Changes to a nanobody against a Pseudomonas phage tail protein

The target is a phage tail protein from Pseudomonas, or possibly one domain of it. The site is a helical surface with a hydrophobic patch bordered by polar and charged residues.

Target sequence: MANQARGQRDYLLSVAAIRIAPLQDAADLDEATTAEVALLKKWKQYRVAVNRVPDQPDYPLSITWPVEPS

Starting nanobody (VHH) sequence: QVQLVETGGGLVQAGGSLRLSCAASGNTFKDLIMGWYRQAPGKQRELVAAINPNGYIIYADSVQGRFTISRDNAKNAVYLQMNSLTPEDTAVYFCNAINLGYYDAFGSESYWGQGTQVTVSS

Residues are numbered sequentially along each chain, not by an antibody scheme. However plausible they look, all structures and outcomes here are computed rather than measured.

In the starting model, binder Ile33, Leu47, Ala50 and Ile98 surround target Ile18, whose backbone is hydrogen-bonded to binder Tyr37. Framework residues Tyr37, Arg45 and Trp112 cover target Pro22. Binder Arg45 also forms a salt bridge with target Asp25, while binder Gln44 and Asn52 hydrogen-bond to target Glu36 and Ser14, respectively. Each round alters the best design so far and is compared with it.

Round 1. L100R+S108F ranks far lower than the starting design. In the binder's CDR3, Leu100 originally grazes target Ser14 and Ala17, and Ser108 grazes Ala17 and Arg47. With these larger side chains the binder cannot be placed reliably, so contacts do not reveal which change is responsible. Both are discarded.

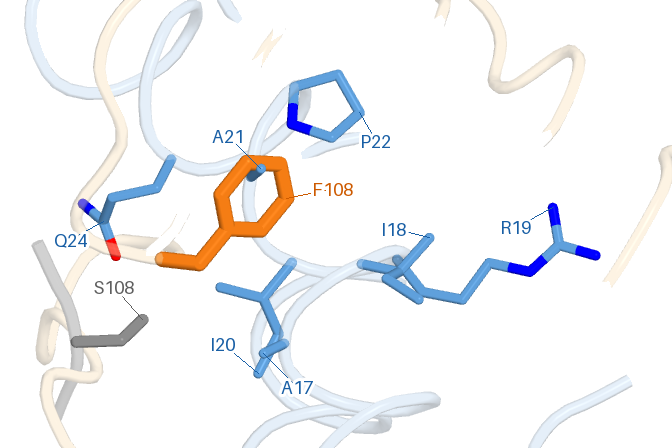
S108F overlaid on the earlier pose near target Ala17, Ile20 and Ala21, with the old side chain gray, the new one orange and target residues blue. Throughout, dashed lines are the polar contacts of just the one model drawn; only those that persist from model to model count as bonds in the text.

Round 2. I33Y+I58Q gives a far poorer predicted binder and is dropped. Ile33 in CDR1 lies against target Ser14 and Ile18, and Ile58 in CDR2 against Val15. The variant has no dependable pose. A bulky ring and a polar amide may each suit these largely hydrophobic contacts poorly, but their effects are not separated.

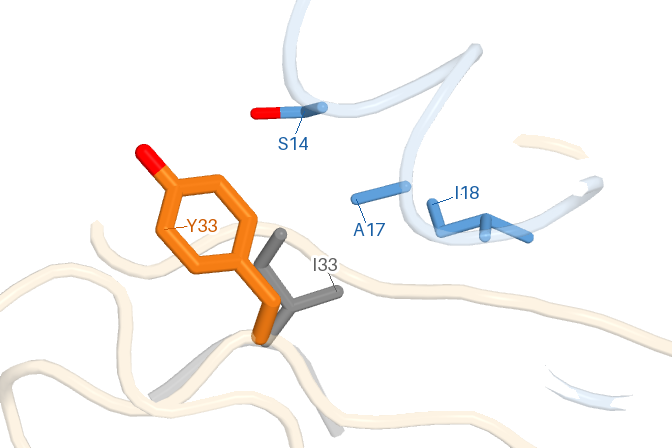
I33Y overlaid on the earlier pose, with target Ser14, Ala17 and Ile18.

Round 3. S110F ranks far lower, leaving the starting design in place. Ser110 in CDR3 only brushes target Ala21. A phenyl ring could in principle cover more of that nonpolar surface, but the modelled complex is too uncertain to show its contacts or explain the drop.

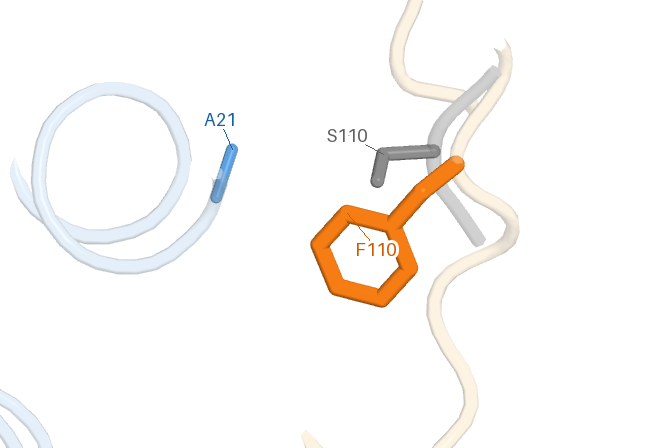
S110F overlaid on the earlier pose, with target Ala21.

Round 4. Y56E ranks higher and is carried forward. Binder Tyr56 in CDR2 rests against target Tyr11, and Glu56 does the same. An aromatic ring is thus unnecessary for this contact, although the contacts do not explain why an acidic side chain is preferred.

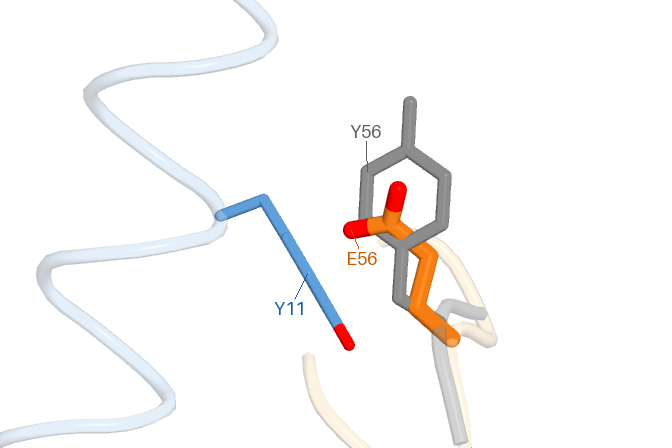
Y56E beside target Tyr11.

Round 5. S108D+S110F yields a better predicted binder, and both changes join Glu56. The two CDR3 serines make only marginal contact, whereas Asp108 forms a salt bridge with target Arg47 and Phe110 lies across Ile20, Ala21 and Gln24. Charge pairing and added nonpolar burial plausibly both help. Since S110F alone fares badly in round 3, its value appears to depend on Asp108, Glu56 or both.

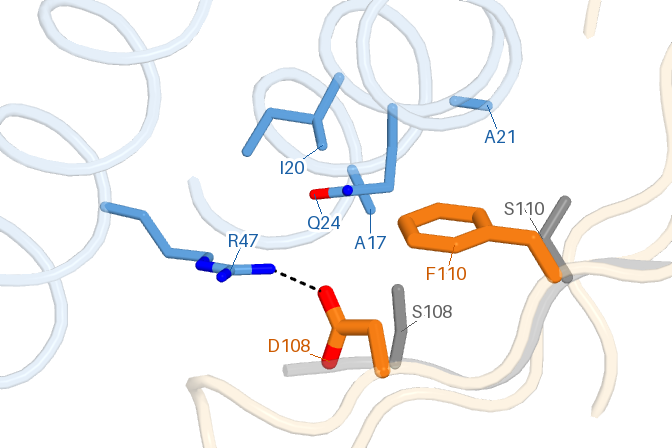
S108D+S110F with target Ile20, Ala21, Gln24 and Arg47.

Round 6. L100R+F106Y ranks about the same and is not kept. In CDR3, Arg100 sits against target Leu13 and Ala17, which Leu100 merely skims. Tyr106 just reaches target Arg47, where Phe106 has no lasting contact. Meanwhile, binder Asn52 loses its hydrogen bond to target Ser14, which may offset the extra packing.

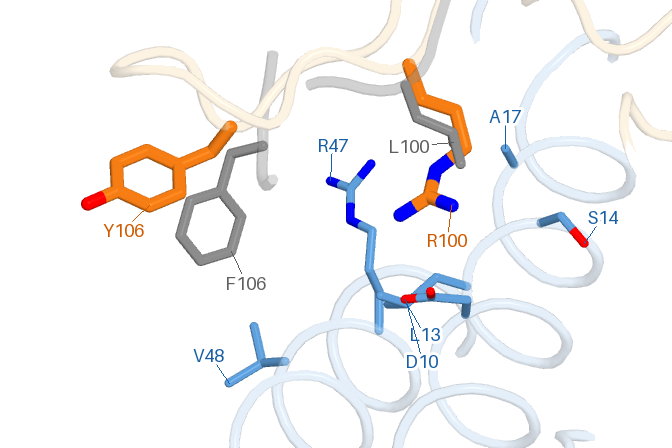
L100R+F106Y with target Leu13, Ser14, Ala17 and Arg47.

Round 7. With N52S+F110L, the design ranks far lower and is set aside. Ser52 in CDR2, apparently too short, lacks the hydrogen bond from Asn52 to target Ser14. Leu110 retains target Ala21 but gives up Ile20 and Gln24. Either loss could matter, and a new backbone hydrogen bond from binder Tyr103 to target Asn51 does not compensate.

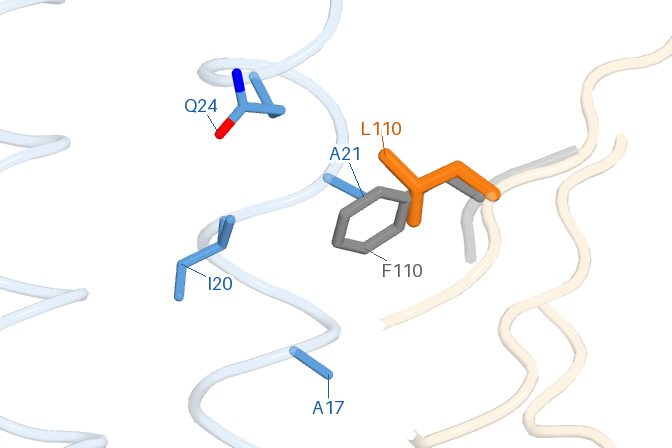
F110L with target Ile20, Ala21 and Gln24.

Round 8. N96F+F106W is a far poorer predicted binder and is rejected. In CDR3, Asn96 lightly touches target Ala21, while Phe106 has no steady partner. Both replacements add aromatic bulk that might disturb the loop, but without a reliable pose the cause remains open.

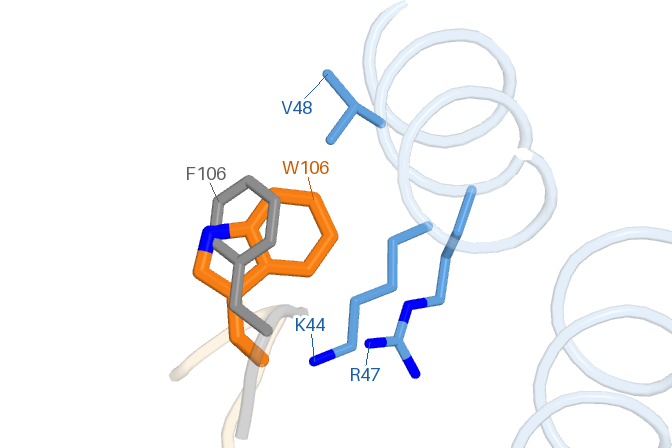
F106W with target Lys44, Arg47 and Val48.

Round 9. F110V ranks lower, so Phe110 stays. Valine reaches target Ala21 but not Ile20 or Gln24, and the salt bridge between binder Arg45 and target Asp25 also disappears. This isolated change suggests that hydrophobicity alone is insufficient here and that the ring's reach matters.

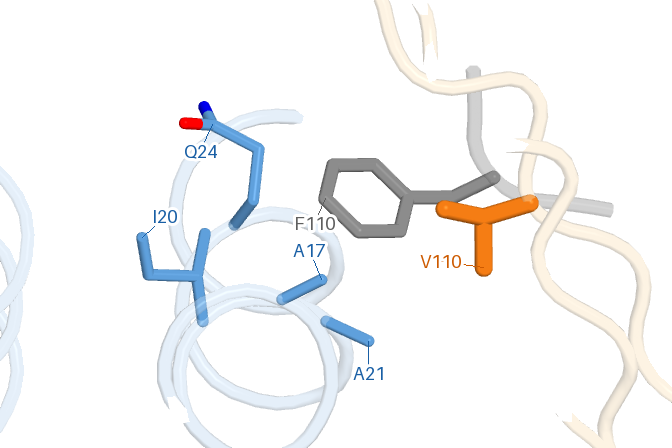
F110V with target Ile20, Ala21 and Gln24.

Round 10. N52S+L100Q ranks far lower and is discarded. It replaces the binder asparagine bonded to target Ser14 and the leucine skimming Leu13, Ser14 and Ala17, and no trustworthy pose emerges. Both variants carrying N52S fall sharply, which points toward Asn52, although that change is never tested alone.

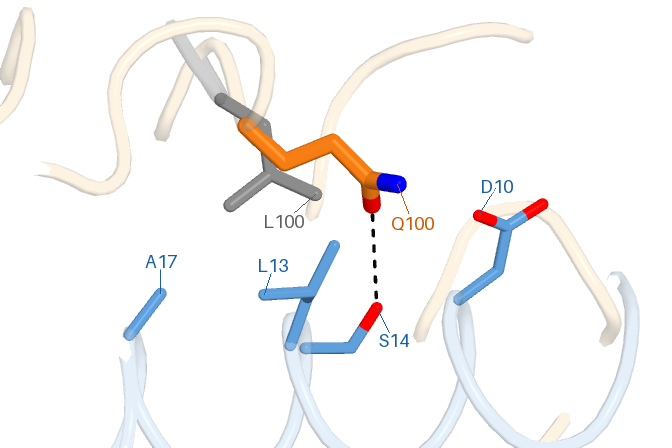
L100Q with target Asp10, Leu13, Ser14 and Ala17.

Round 11. F106Y leaves the ranking essentially unchanged and is not retained. Neither ring at this CDR3 position holds a steady target contact, so the added hydroxyl has no evident partner there. Binder Leu100 settles against target Ser14 without a clear benefit.

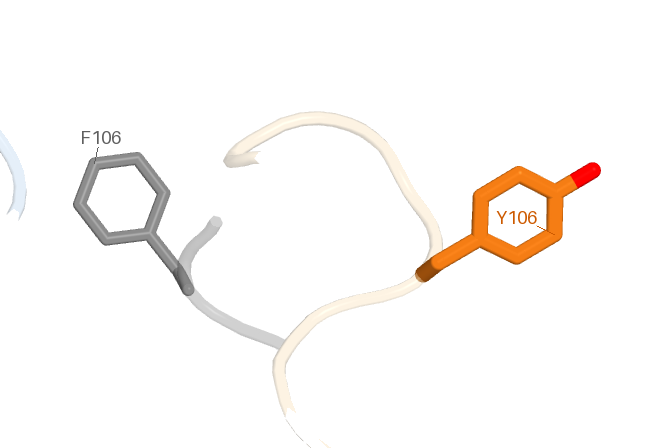
F106Y, with the old binder overlaid on the new pose and no target residue near enough to draw.

Round 12. I33F produces a far poorer predicted binder, and Ile33 remains. This CDR1 isoleucine fits against target Ser14 and Ile18, whereas the phenylalanine variant cannot be positioned with confidence. Together with the tyrosine in round 2, this suggests that an aromatic ring is too large or poorly shaped for the space.

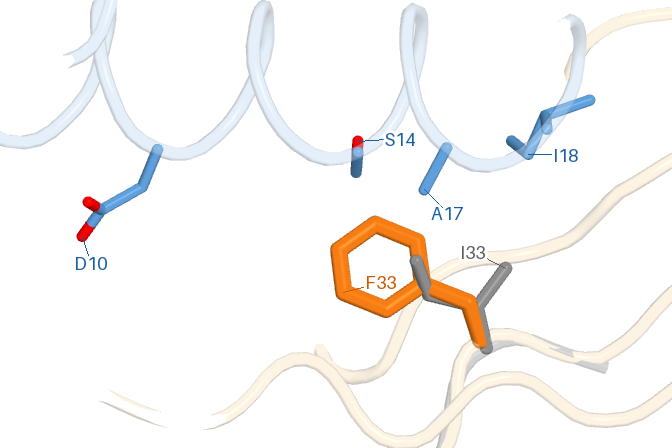
I33F overlaid on the earlier pose, with target Ser14, Ala17 and Ile18.

Round 13. A105T+F110R ranks lower and is dropped. Binder position 105 has no stable contact before or after. Arg110 keeps target Ala21 and Gln24 and forms salt bridges with Asp25 and Asp28, but leaves Ile20. Target Asp25 gains a hydrogen bond from binder Trp112 while losing its salt bridge to Arg45. The new charge may therefore displace an existing pairing and sacrifice nonpolar packing, though an effect of Thr105 is not excluded.

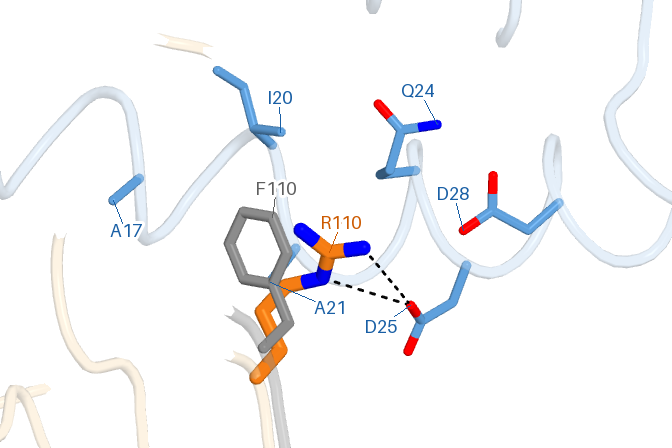
F110R with target Ile20, Ala21, Gln24, Asp25 and Asp28.

Round 14. L100A ranks about level with the best design so far, which keeps its leucine. Shortening this CDR3 side chain removes its glancing contacts with target Leu13, Ser14 and Ala17, implying that they contribute little in this design.

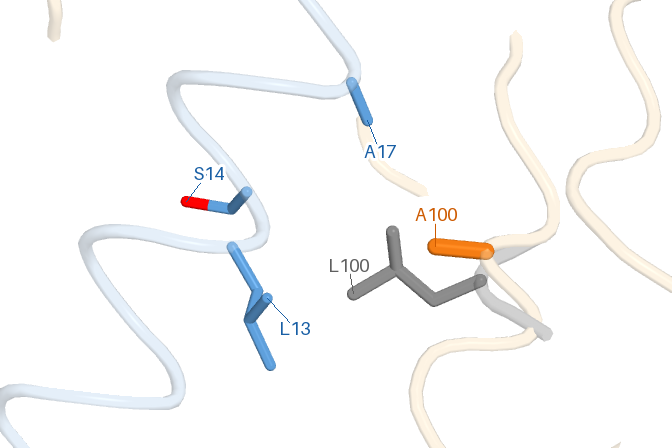
L100A with target Leu13, Ser14 and Ala17.

Round 15. E56Y+F106Y ranks far lower and is not adopted. Beforehand, binder Glu56 rests on target Tyr11 and Phe106 has no persistent contact; afterward, the pose is uncertain. Because F106Y alone is neutral, the return to Tyr56 is the likelier cause, in agreement with round 4.

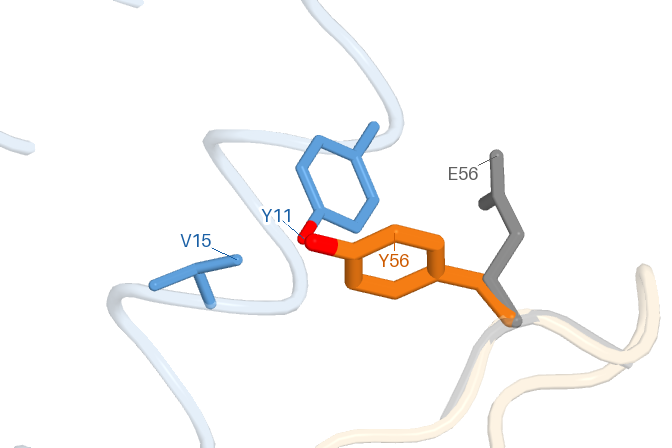
E56Y overlaid on the earlier pose, with target Tyr11 and Val15.

Round 16. Y103E+F106K makes a better predicted binder, and both changes are kept. Neither original CDR3 ring steadily touches the target. Glu103 now lies against target Arg9, forms a salt bridge with it and makes a backbone hydrogen bond to Asn51. Binder Tyr102 gains packing against target Asp10 and a backbone hydrogen bond to Arg47, and binder Leu100 meets Ser14. The new charge pair plausibly anchors the loop. Lys106 has no steady contact, but an indirect contribution cannot be ruled out.

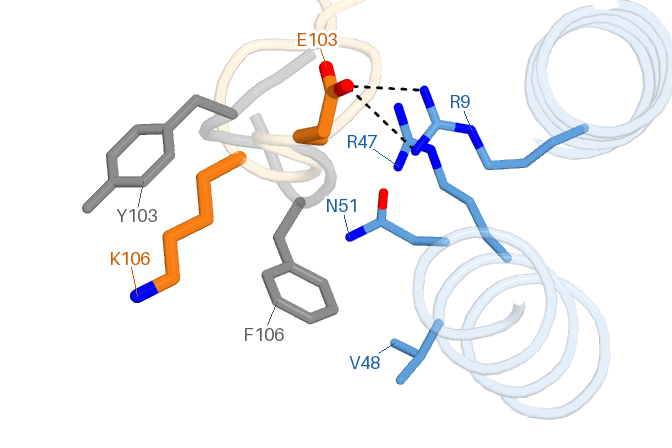
Y103E+F106K with target Arg9, Arg47, Val48 and Asn51.

Round 17. A105E ranks about the same and is not carried forward. In the best design so far, binder Ala105 now sits against target Arg47. Glu105 loses that contact instead of forming a salt bridge, and binder Tyr102 loses its interactions with target Asp10 and Arg47. The contacts do not explain why the ranking holds.

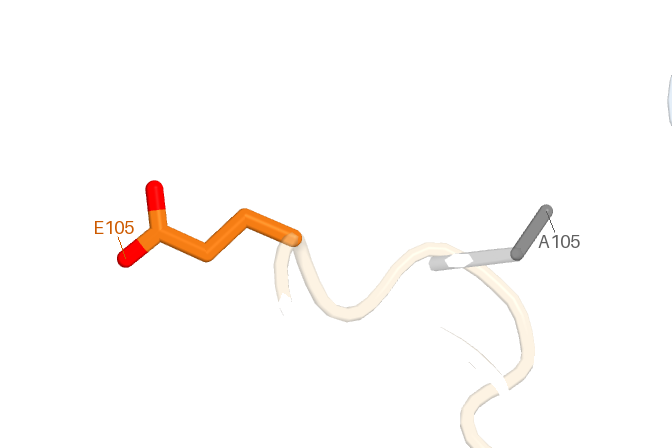
A105E, with the old binder overlaid on the new pose and no target residue near enough to draw.

The best design overall comes from round 16 and carries Y56E+Y103E+F106K+S108D+S110F. It ranks far higher than the starting design, and its interface is predicted with confidence.

Final sequence: QVQLVETGGGLVQAGGSLRLSCAASGNTFKDLIMGWYRQAPGKQRELVAAINPNGEIIYADSVQGRFTISRDNAKNAVYLQMNSLTPEDTAVYFCNAINLGYEDAKGDEFYWGQGTQVTVSS

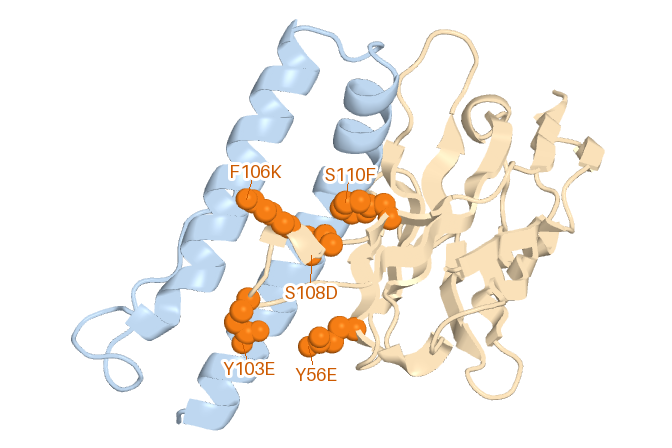
The whole final complex, with the target pale blue, the binder pale orange and side chains that differ from the start as orange spheres.

The predictions favor a binder that keeps compact hydrophobic side chains around target Val15, Ala17 and Ile18, supplied here by Ile33, Leu47, Ala50, Ile58 and Ile98. Framework Tyr37, Arg45 and Trp112 carry the interface around target Pro22 and Asp25, although no round tests them directly. In CDR2, the favored residues are glutamate at 56, beside target Tyr11, and probably asparagine at 52, which reaches target Ser14.

In CDR3, the predictions favor acidic side chains at 103 and 108, paired with target Arg9 and Arg47, though each arrives alongside another change. With Glu56 and Asp108 present, position 110 does best as a phenylalanine spanning target Ile20 and Ala21. Binder positions 100, 105 and 106 tolerate some substitutions with little effect. The changes to avoid are an aromatic ring at 33, a return to tyrosine at 56, and valine, probably also leucine or arginine, in place of Phe110. Shortening Asn52 and adding bulk at 96 and 106 together also appear unfavorable.